# Design review: a minibinder for the glucose-specific PTS IIA component

The target is the glucose-specific IIA component of the PTS system from Negativicutes.

Target sequence: MFGFGSKKLVLSAPVEGKIVDITEVEDPVFAGKMMGDGFAVEPAEGVNTVCAPCDAKVMLVPDTMHAVALEKNGVELLLHVGIDTVSMRGKGFEALVKAGDKVDAGQPLLKFDSNKIAEAGKSSITMLVVTNQDDAVESAEKNLVNSEEVMTLTLK

Starting binder: MSEESRKKREEIKKEIKEIMASGDVSEEMKEMLKEFDPESFDYKKAKEELSKMLLMMMIEIIDALQKNPDDPELKKRLAKAKFNAKKLAAQ

Here is the predicted structure of the unmutated complex.
């Protein structure tokens, strides 16, 4: 019954918090889907860790450690902590993984210091987007109230 | 190595030269390029490494756009990087 002729990739929320559609992010680049479709999470109080939304391979982690790119079955994902947090130049961020690492769903990827981000006048909202959806994904479904299955991709 | 594979690797080399000539290369991108040698990689590895470079470019461009969201040059560069990544994926 399940999985006849179609492969699926299920994406969980990378941080605990309020899940919103990517179009609700207060940043025209992400909200306009310029990097791709996806969702964002407003982290709950005390949350400081971004976790893998699925089993994946780490493609890259910028030196500023505010983002992580992942790949699974040809699907490319970008996790991005905050808005203009690159200008913090790594301050308040800690990478727990590096390019080439294999990670399991739920595995910690990045730590962030919400107090330092807020002191810099920035949001900790965390975006997850599919950067190659036109190439790798046949269809996508979102369920913004189910943190374990926020997005289900049917692969090409 | 087949003629087709050799041609595809030469296309990857050309893309890298175009990226370097664009003037948009960060210090982090330069460090990635120091360890990138398409001559020593088979086509599959060379394609993977260029894909990583293009994605790093896109991340840097969107971070710049977060400060200047209406910058037409940055939007143009993002669109070009996405097109090049799509073209590479189709090979």
């Amino acid at each position: 019954m399940f999985g006849f002729g179609s492969k699926k990739l299920v994406l969980s929320a990378p941080v605990e918090g309020k899940i919103v559609d990517i179009t609700e992010v207060e940043d025209p680049v992400f909200a306009g889907k310029m990097m791709g479709d996806g969702f964002a999470v407003e982290p709950a109080e005390g949350v400081n860790t971004v976790c893998a939304p699925c089993d994946a391979k780490v493609m890259l982690v910028p030196d500023t450690m505010h983002a992580v790119a992942l790949e699974k079955n040809g699907v490319e994902l970008l996790l991005h902590v905050g808005i203009d947090t690159v200008s913090m130049r790594g301050k308040g961020f800690e990478a727990l993984v590096k390019a080439g690492d294999k990670v399991d769903a739920g595995q910690p990827l990045l730590k962030f210091d919400s107090n330092k981000i807020a002191e810099a006048g920035k949001s900790s909202i965390t975006m997850l987007v599919v950067t190659n959806q036109d190439d790798a994904v046949e269809s996508a479904e979102k369920n913004l109230v189910n943190s374990e299955e926020v997005m289900t991709l049917t692969l090409k | 190595m087949s003629e087709e594979s050799r041609k595809k690797r030469e296309e990857i080399k050309k893309e890298i030269k175009e990226i370097m000539a664009s003037g948009d290369v960060s210090e982090e991108m330069k460090e990635m390029l120091k360890e990138f040698d398409p001559e020593s990689f088979d086509y599959k590895k060379a394609k993977e490494e260029l894909s990583k470079m293009l994605l790093m470019m896109m991340i840097e461009i969107i971070d710049a756009l977060q400060k200047n969201p209406d910058d037409p040059e940055l939007k143009k560069r993002l669109a070009k990087a996405k097109f090049n990544a799509k073209k590479l994926a189709a090979q």

All structures and binding changes described here are computed, and none has been checked by measurement.

1. The edit p.Ala89Val alters a residue in binder helix 4 that only grazes the target's Asp135. Computed binding goes down, so the starting binder remains the working design. Valine brushes target Glu76, while binder Leu55 loses target Met59, Leu60 and Ala69. The branched side chain may shift the binder off that hydrophobic patch, at a cost that new contacts from helix 4 do not repay.

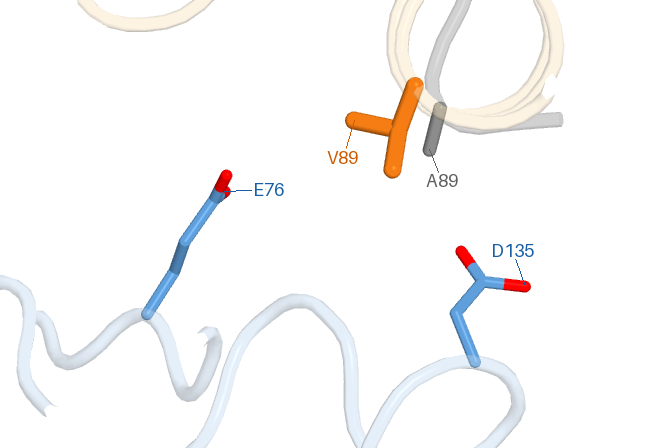
The edit p.Ala89Val near target Glu76 and Asp135, with the old side chain gray, the new one orange and target residues blue. Here and below, any dashes link polar atoms that lie close in one sampled model; the text follows the consensus of the predictions, so the two can differ.

2. In binder helix 3, p.Ile59Tyr replaces a side chain resting against target Pro62 and Leu78. Computed binding drops sharply, and the edit is discarded. The variant has no reliably placed complex, so its contacts cannot be read. A long aromatic side chain with a polar tip is probably too much for this nonpolar site.

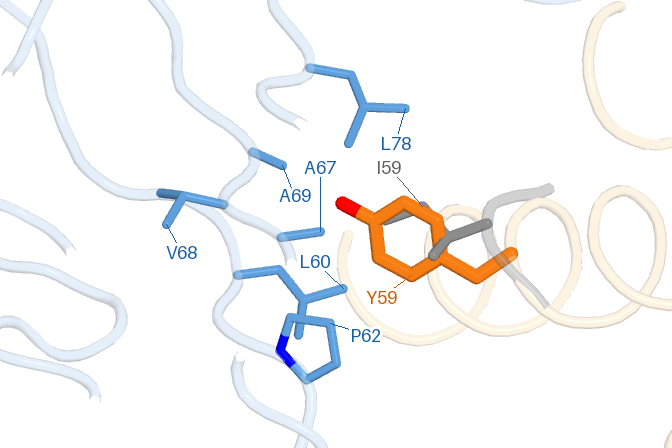
The edit p.Ile59Tyr with target Leu60, Pro62, Ala69 and Leu78.

3. Binder Lys82, in helix 4, hydrogen-bonds to the backbone of target Met34 and is the site of p.Lys82Gln. The edit is expected to help, and this variant becomes the working design. Glutamine keeps the hydrogen bond. A neutral amide may make it more cheaply than lysine, whose charge is costly to withdraw from water.

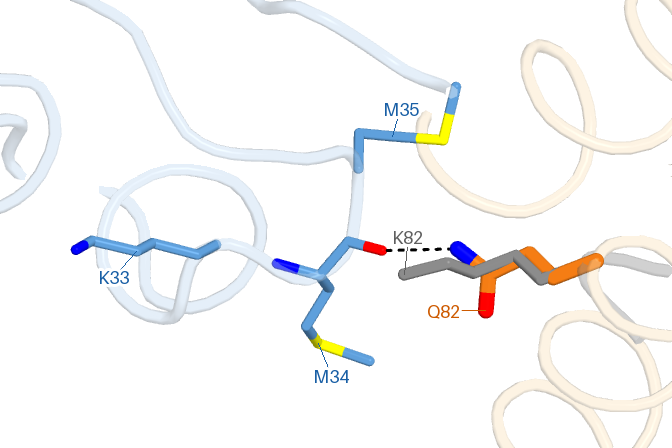
The edit p.Lys82Gln beside target Lys33, Met34 and Met35.

4. With p.Lys75Arg, the binder exchanges a helix 4 lysine lying against target Met34 for another basic residue. Computed binding holds steady, and the working design keeps lysine. Arginine meets the same methionine, suggesting that either long side chain can supply this contact.

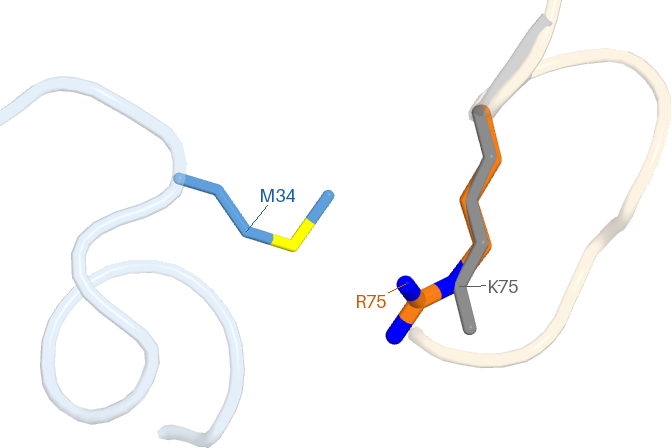
The edit p.Lys75Arg next to target Met34.

5. The edit p.Leu65Glu puts an acid in binder helix 3, where leucine makes only glancing contact with target Val29 and Met34. It is expected to hurt badly and is dropped. Glutamate reaches Val29 but lies close to target Asp27, and binder Ile62, Lys67 and Pro69 lose contacts with target Val29, Asp84 and Pro28, respectively. Repulsion between the acids probably unsettles this end of the helix, outweighing contacts gained elsewhere.

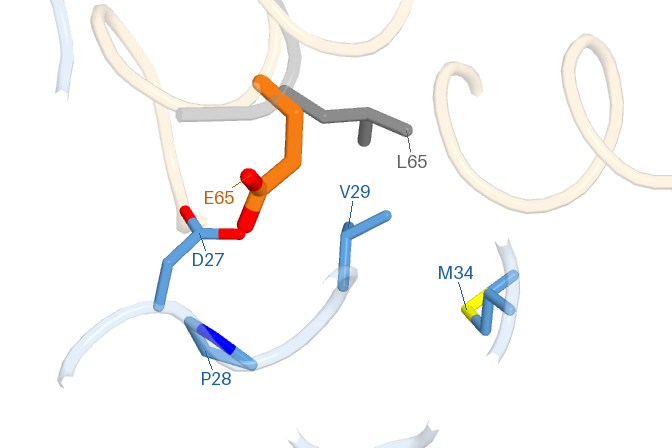
The edit p.Leu65Glu with target Asp27, Pro28, Val29 and Met34.

6. Binder Leu55, in helix 3, covers target Met59, Leu60 and Ala69, and p.Leu55Val shortens it. Computed binding is about the same, so leucine stays. Valine retains only the contact with Leu60, which suggests that the full reach of leucine is dispensable here.

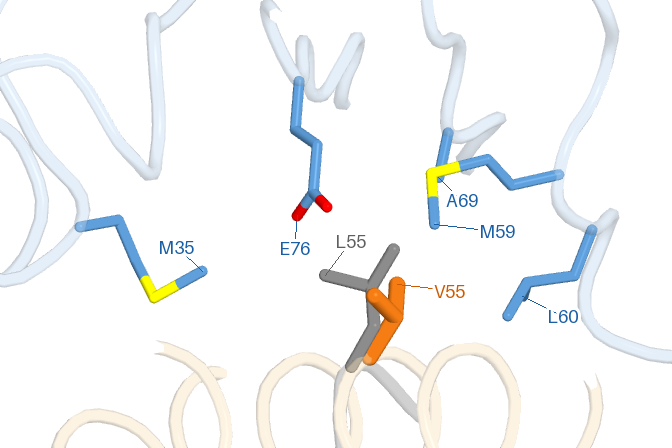
The edit p.Leu55Val near target Met59, Leu60 and Ala69.

7. The edit p.Lys86Asn removes a charge from binder helix 4, where lysine leans on target Asp135. Computed binding goes down, and the working design is unchanged. Asparagine touches target Asn132 and Asp135, and some contacts form elsewhere, but binder Leu55 loses target Leu60. That shift, or the loss of a positive charge near target Asp134 and Asp135, may account for the decline.

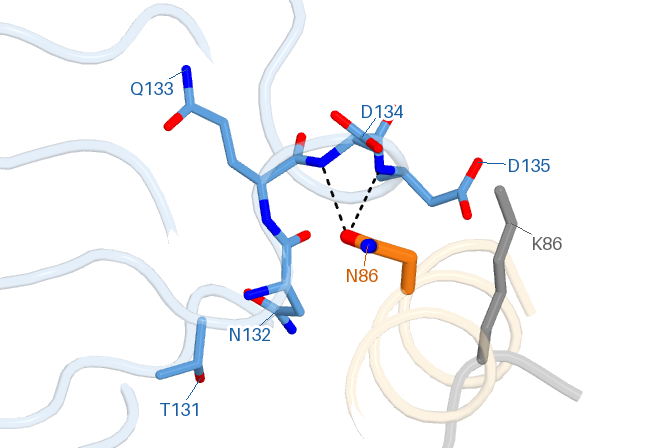
The edit p.Lys86Asn beside target Asn132, Asp134 and Asp135.

8. In binder helix 3, p.Lys52Gly removes a side chain that just skims target Met59 and Leu60. A large fall in computed binding rules the variant out. Glycine stays marginally in touch with Leu60, and binder Ile59 loses target Pro62. So small a change in contacts hardly explains the result; more likely, the flexibility of glycine weakens the main interface helix.

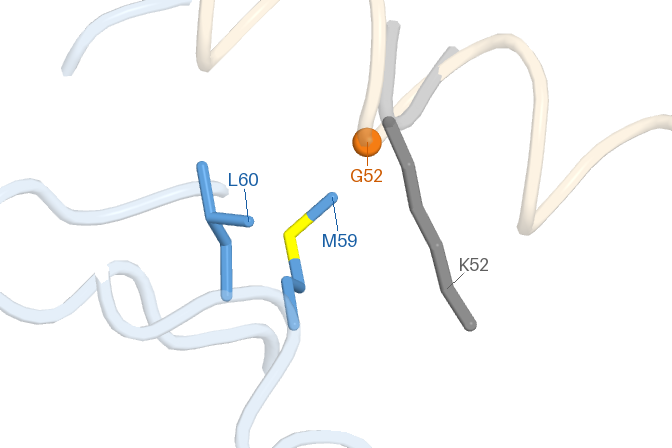
The edit p.Lys52Gly near target Met59 and Leu60.

9. Binder Lys67, at the end of helix 3, lies against target Asp84, and p.Lys67Met makes it uncharged. The edit is expected neither to help nor to hurt, and is not kept. Methionine preserves the contact, so the positive charge appears to contribute little.

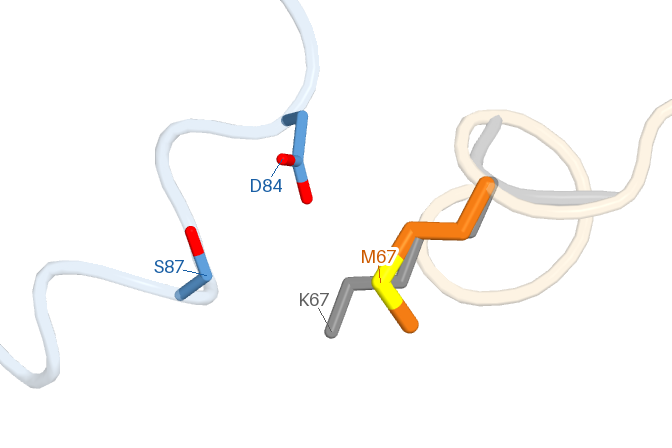
The edit p.Lys67Met with target Asp84 and Ser87.

10. The edit p.Lys67His places a ring at the same binder position, where lysine meets target Asp84. It is expected to hurt, and lysine remains. Histidine keeps the contact and even adds a hydrogen bond to Asp84, so the contacts do not explain the loss. The site may prefer a flexible, unbranched chain such as lysine or methionine.

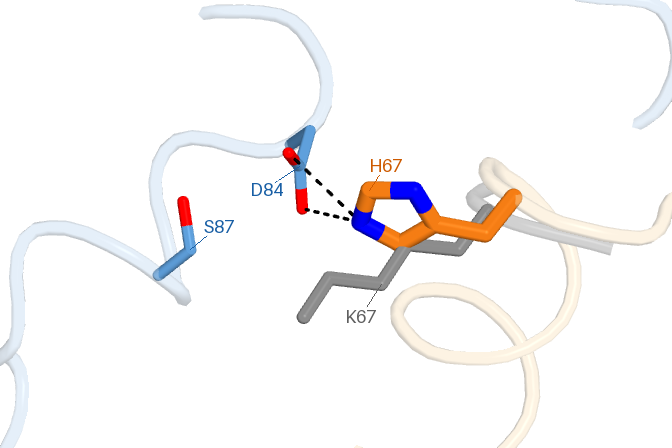
The edit p.Lys67His with target Asp84 and Ser87.

11. Binder Met58, in helix 3, sits against target Met35, and p.Met58Gln makes it polar. Computed binding goes up, and the edit joins Gln82 in the working design. Glutamine still touches Met35, while binder Ile59 loses target Pro62. Nothing in these contacts accounts for the gain, though an amide may suit the position if it is partly exposed to water.

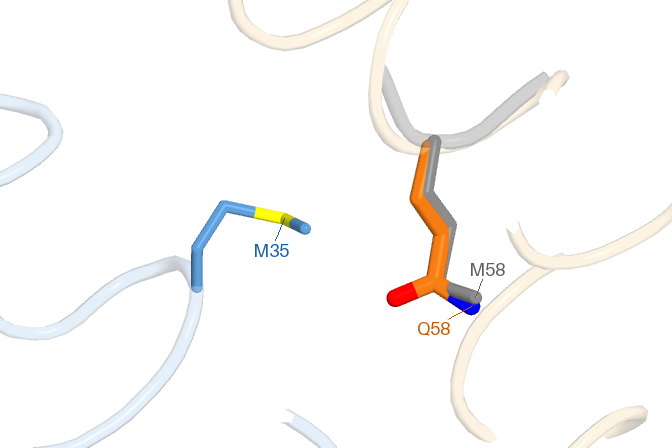
The edit p.Met58Gln against target Met35.

12. The edit p.Arg9Gln falls in binder helix 1, where arginine has no lasting contact with the target. Computed binding is essentially unchanged, and the edit is left out. Glutamine also stays clear of the target, which probably explains the indifference.

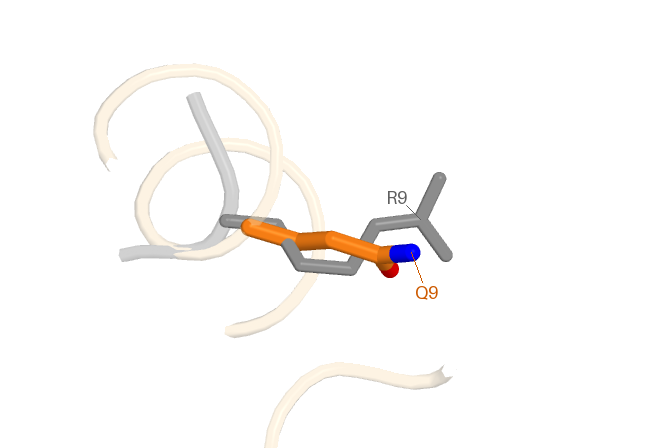
The edit p.Arg9Gln, with no target residue close enough to draw.

13. In binder helix 3, p.Ile62Val trims a residue nestled among target Val29, Phe30 and Met35. Computed binding stays level, so the working design retains isoleucine. Valine keeps these partners, binder Leu65 settles against Val29, and binder Lys86 forms a salt bridge with target Asp134. The patch seems to accept either branched hydrophobic residue.

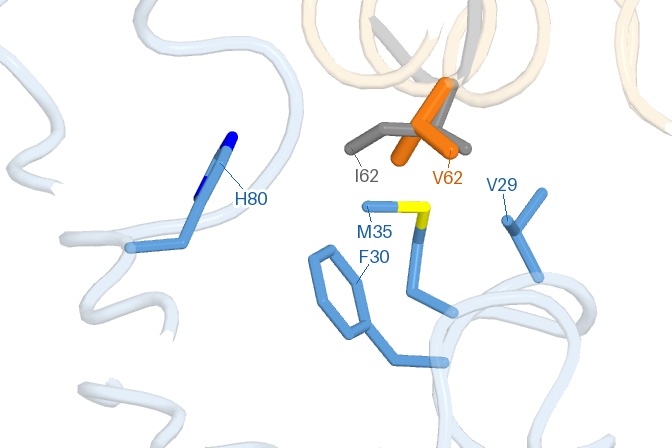
The edit p.Ile62Val among target Val29, Phe30, Met35 and His80.

14. The edit p.Lys67Met returns, now in a binder carrying Gln58, with lysine still resting on target Asp84. Computed binding shows no appreciable change, and the edit is set aside. Methionine holds the contact, and binder Lys86 gains a salt bridge to target Asp134. In this background too, the charge at position 67 appears optional.

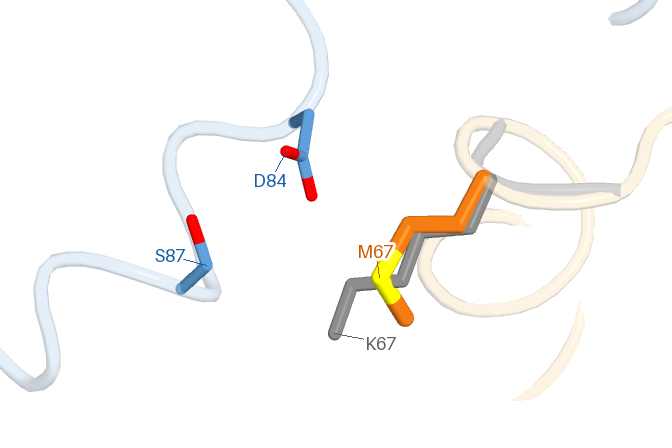
The edit p.Lys67Met in the Gln58 binder, with target Asp84 and Ser87.

15. Binder Glu28, in helix 2, touches target Pro62 and Asp63 and hydrogen-bonds to the Asp63 backbone, despite the nearby like charge. The edit p.Glu28Ile is expected to hurt and is not adopted. Isoleucine makes no persistent contact with the target. The lost hydrogen bond and packing are probably worth more than any relief from repulsion.

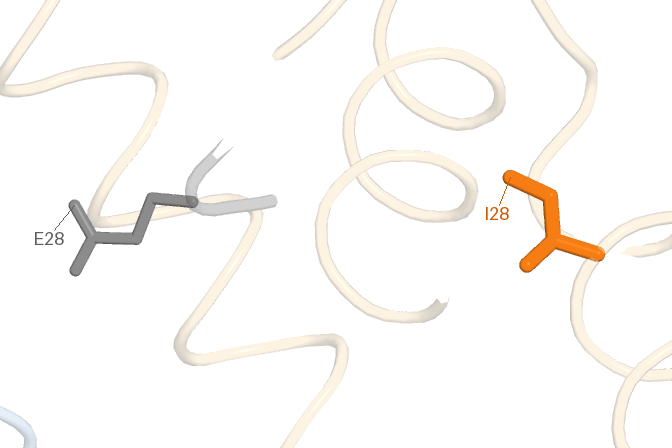
The edit p.Glu28Ile, with the old binder laid onto the new pose and no target residue close enough to draw.

16. With p.Ile62Asp, an acid replaces the binder isoleucine that contacts target Val29, Phe30 and Met35. Computed binding falls steeply, and isoleucine stays. No trustworthy bound arrangement emerges. Since valine is tolerated, the likely problem is forcing a charge into a hydrophobic patch, more than any loss of size.

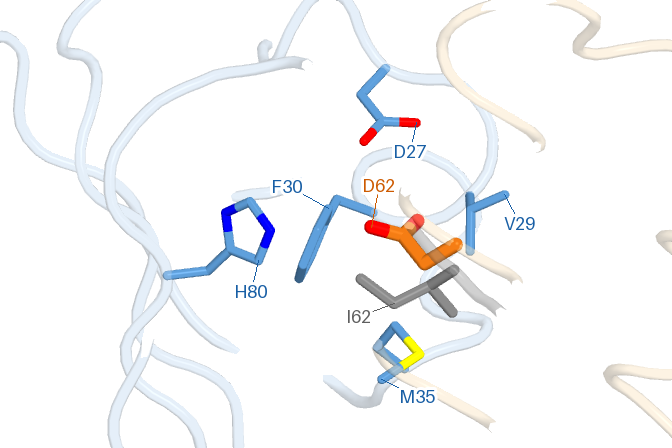
The edit p.Ile62Asp with target Asp27, Val29, Phe30 and Met35.

17. The edit p.Gln66Ile replaces a residue in binder helix 3 that touches target Asp27 and Ile83 and hydrogen-bonds to Asp27 and the Asp84 backbone. Computed binding hardly moves, and glutamine is retained. Isoleucine lies against target Val29, Phe30 and Asp84 instead, so nonpolar contact may offset the missing hydrogen bonds.

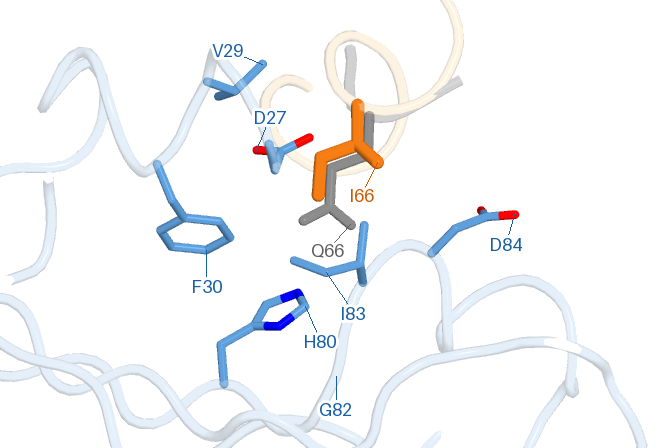
The edit p.Gln66Ile with target Asp27, Val29, Phe30, Ile83 and Asp84.

The best design overall is variant 11, which carries p.Lys82Gln and p.Met58Gln. It is predicted to bind better than the starting binder, and its interface is modelled with confidence.

Final binder: MSEESRKKREEIKKEIKEIMASGDVSEEMKEMLKEFDPESFDYKKAKEELSKMLLMMQIEIIDALQKNPDDPELKKRLAKAQFNAKKLAAQ

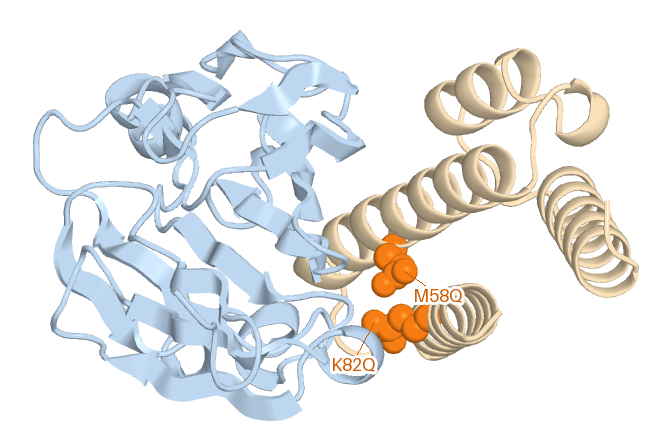
The whole final complex, with the target pale blue, the binder pale orange and side chains that differ from the start as orange spheres.

Against this target, the predictions favor an interface built on binder helix 3, with aliphatic side chains at its center. Position 59 suits isoleucine against target Leu78, and position 62 takes isoleucine or valine against target Val29, Phe30 and Met35. Position 55 accepts leucine or valine near target Leu60. Binder Met56, by target Leu60 and Pro62, and binder Asp63, hydrogen-bonded to target His66 and His80, also form part of this surface, but neither is tested.

Around that center, the predictions favor glutamine at binder positions 58 and 82, facing target Met35 and the Met34 backbone. They also favor keeping binder Glu28 for its hydrogen bond to the target's Asp63 backbone, and binder Lys86 beside target Asp135. There is latitude on the binder at 66 (glutamine or isoleucine), 67 (lysine or methionine) and 75 (lysine or arginine).

The largest predicted penalties come from tyrosine at binder position 59, an acid at 62 or 65, and glycine at 52. The predictions also argue against histidine at 67 and valine at 89.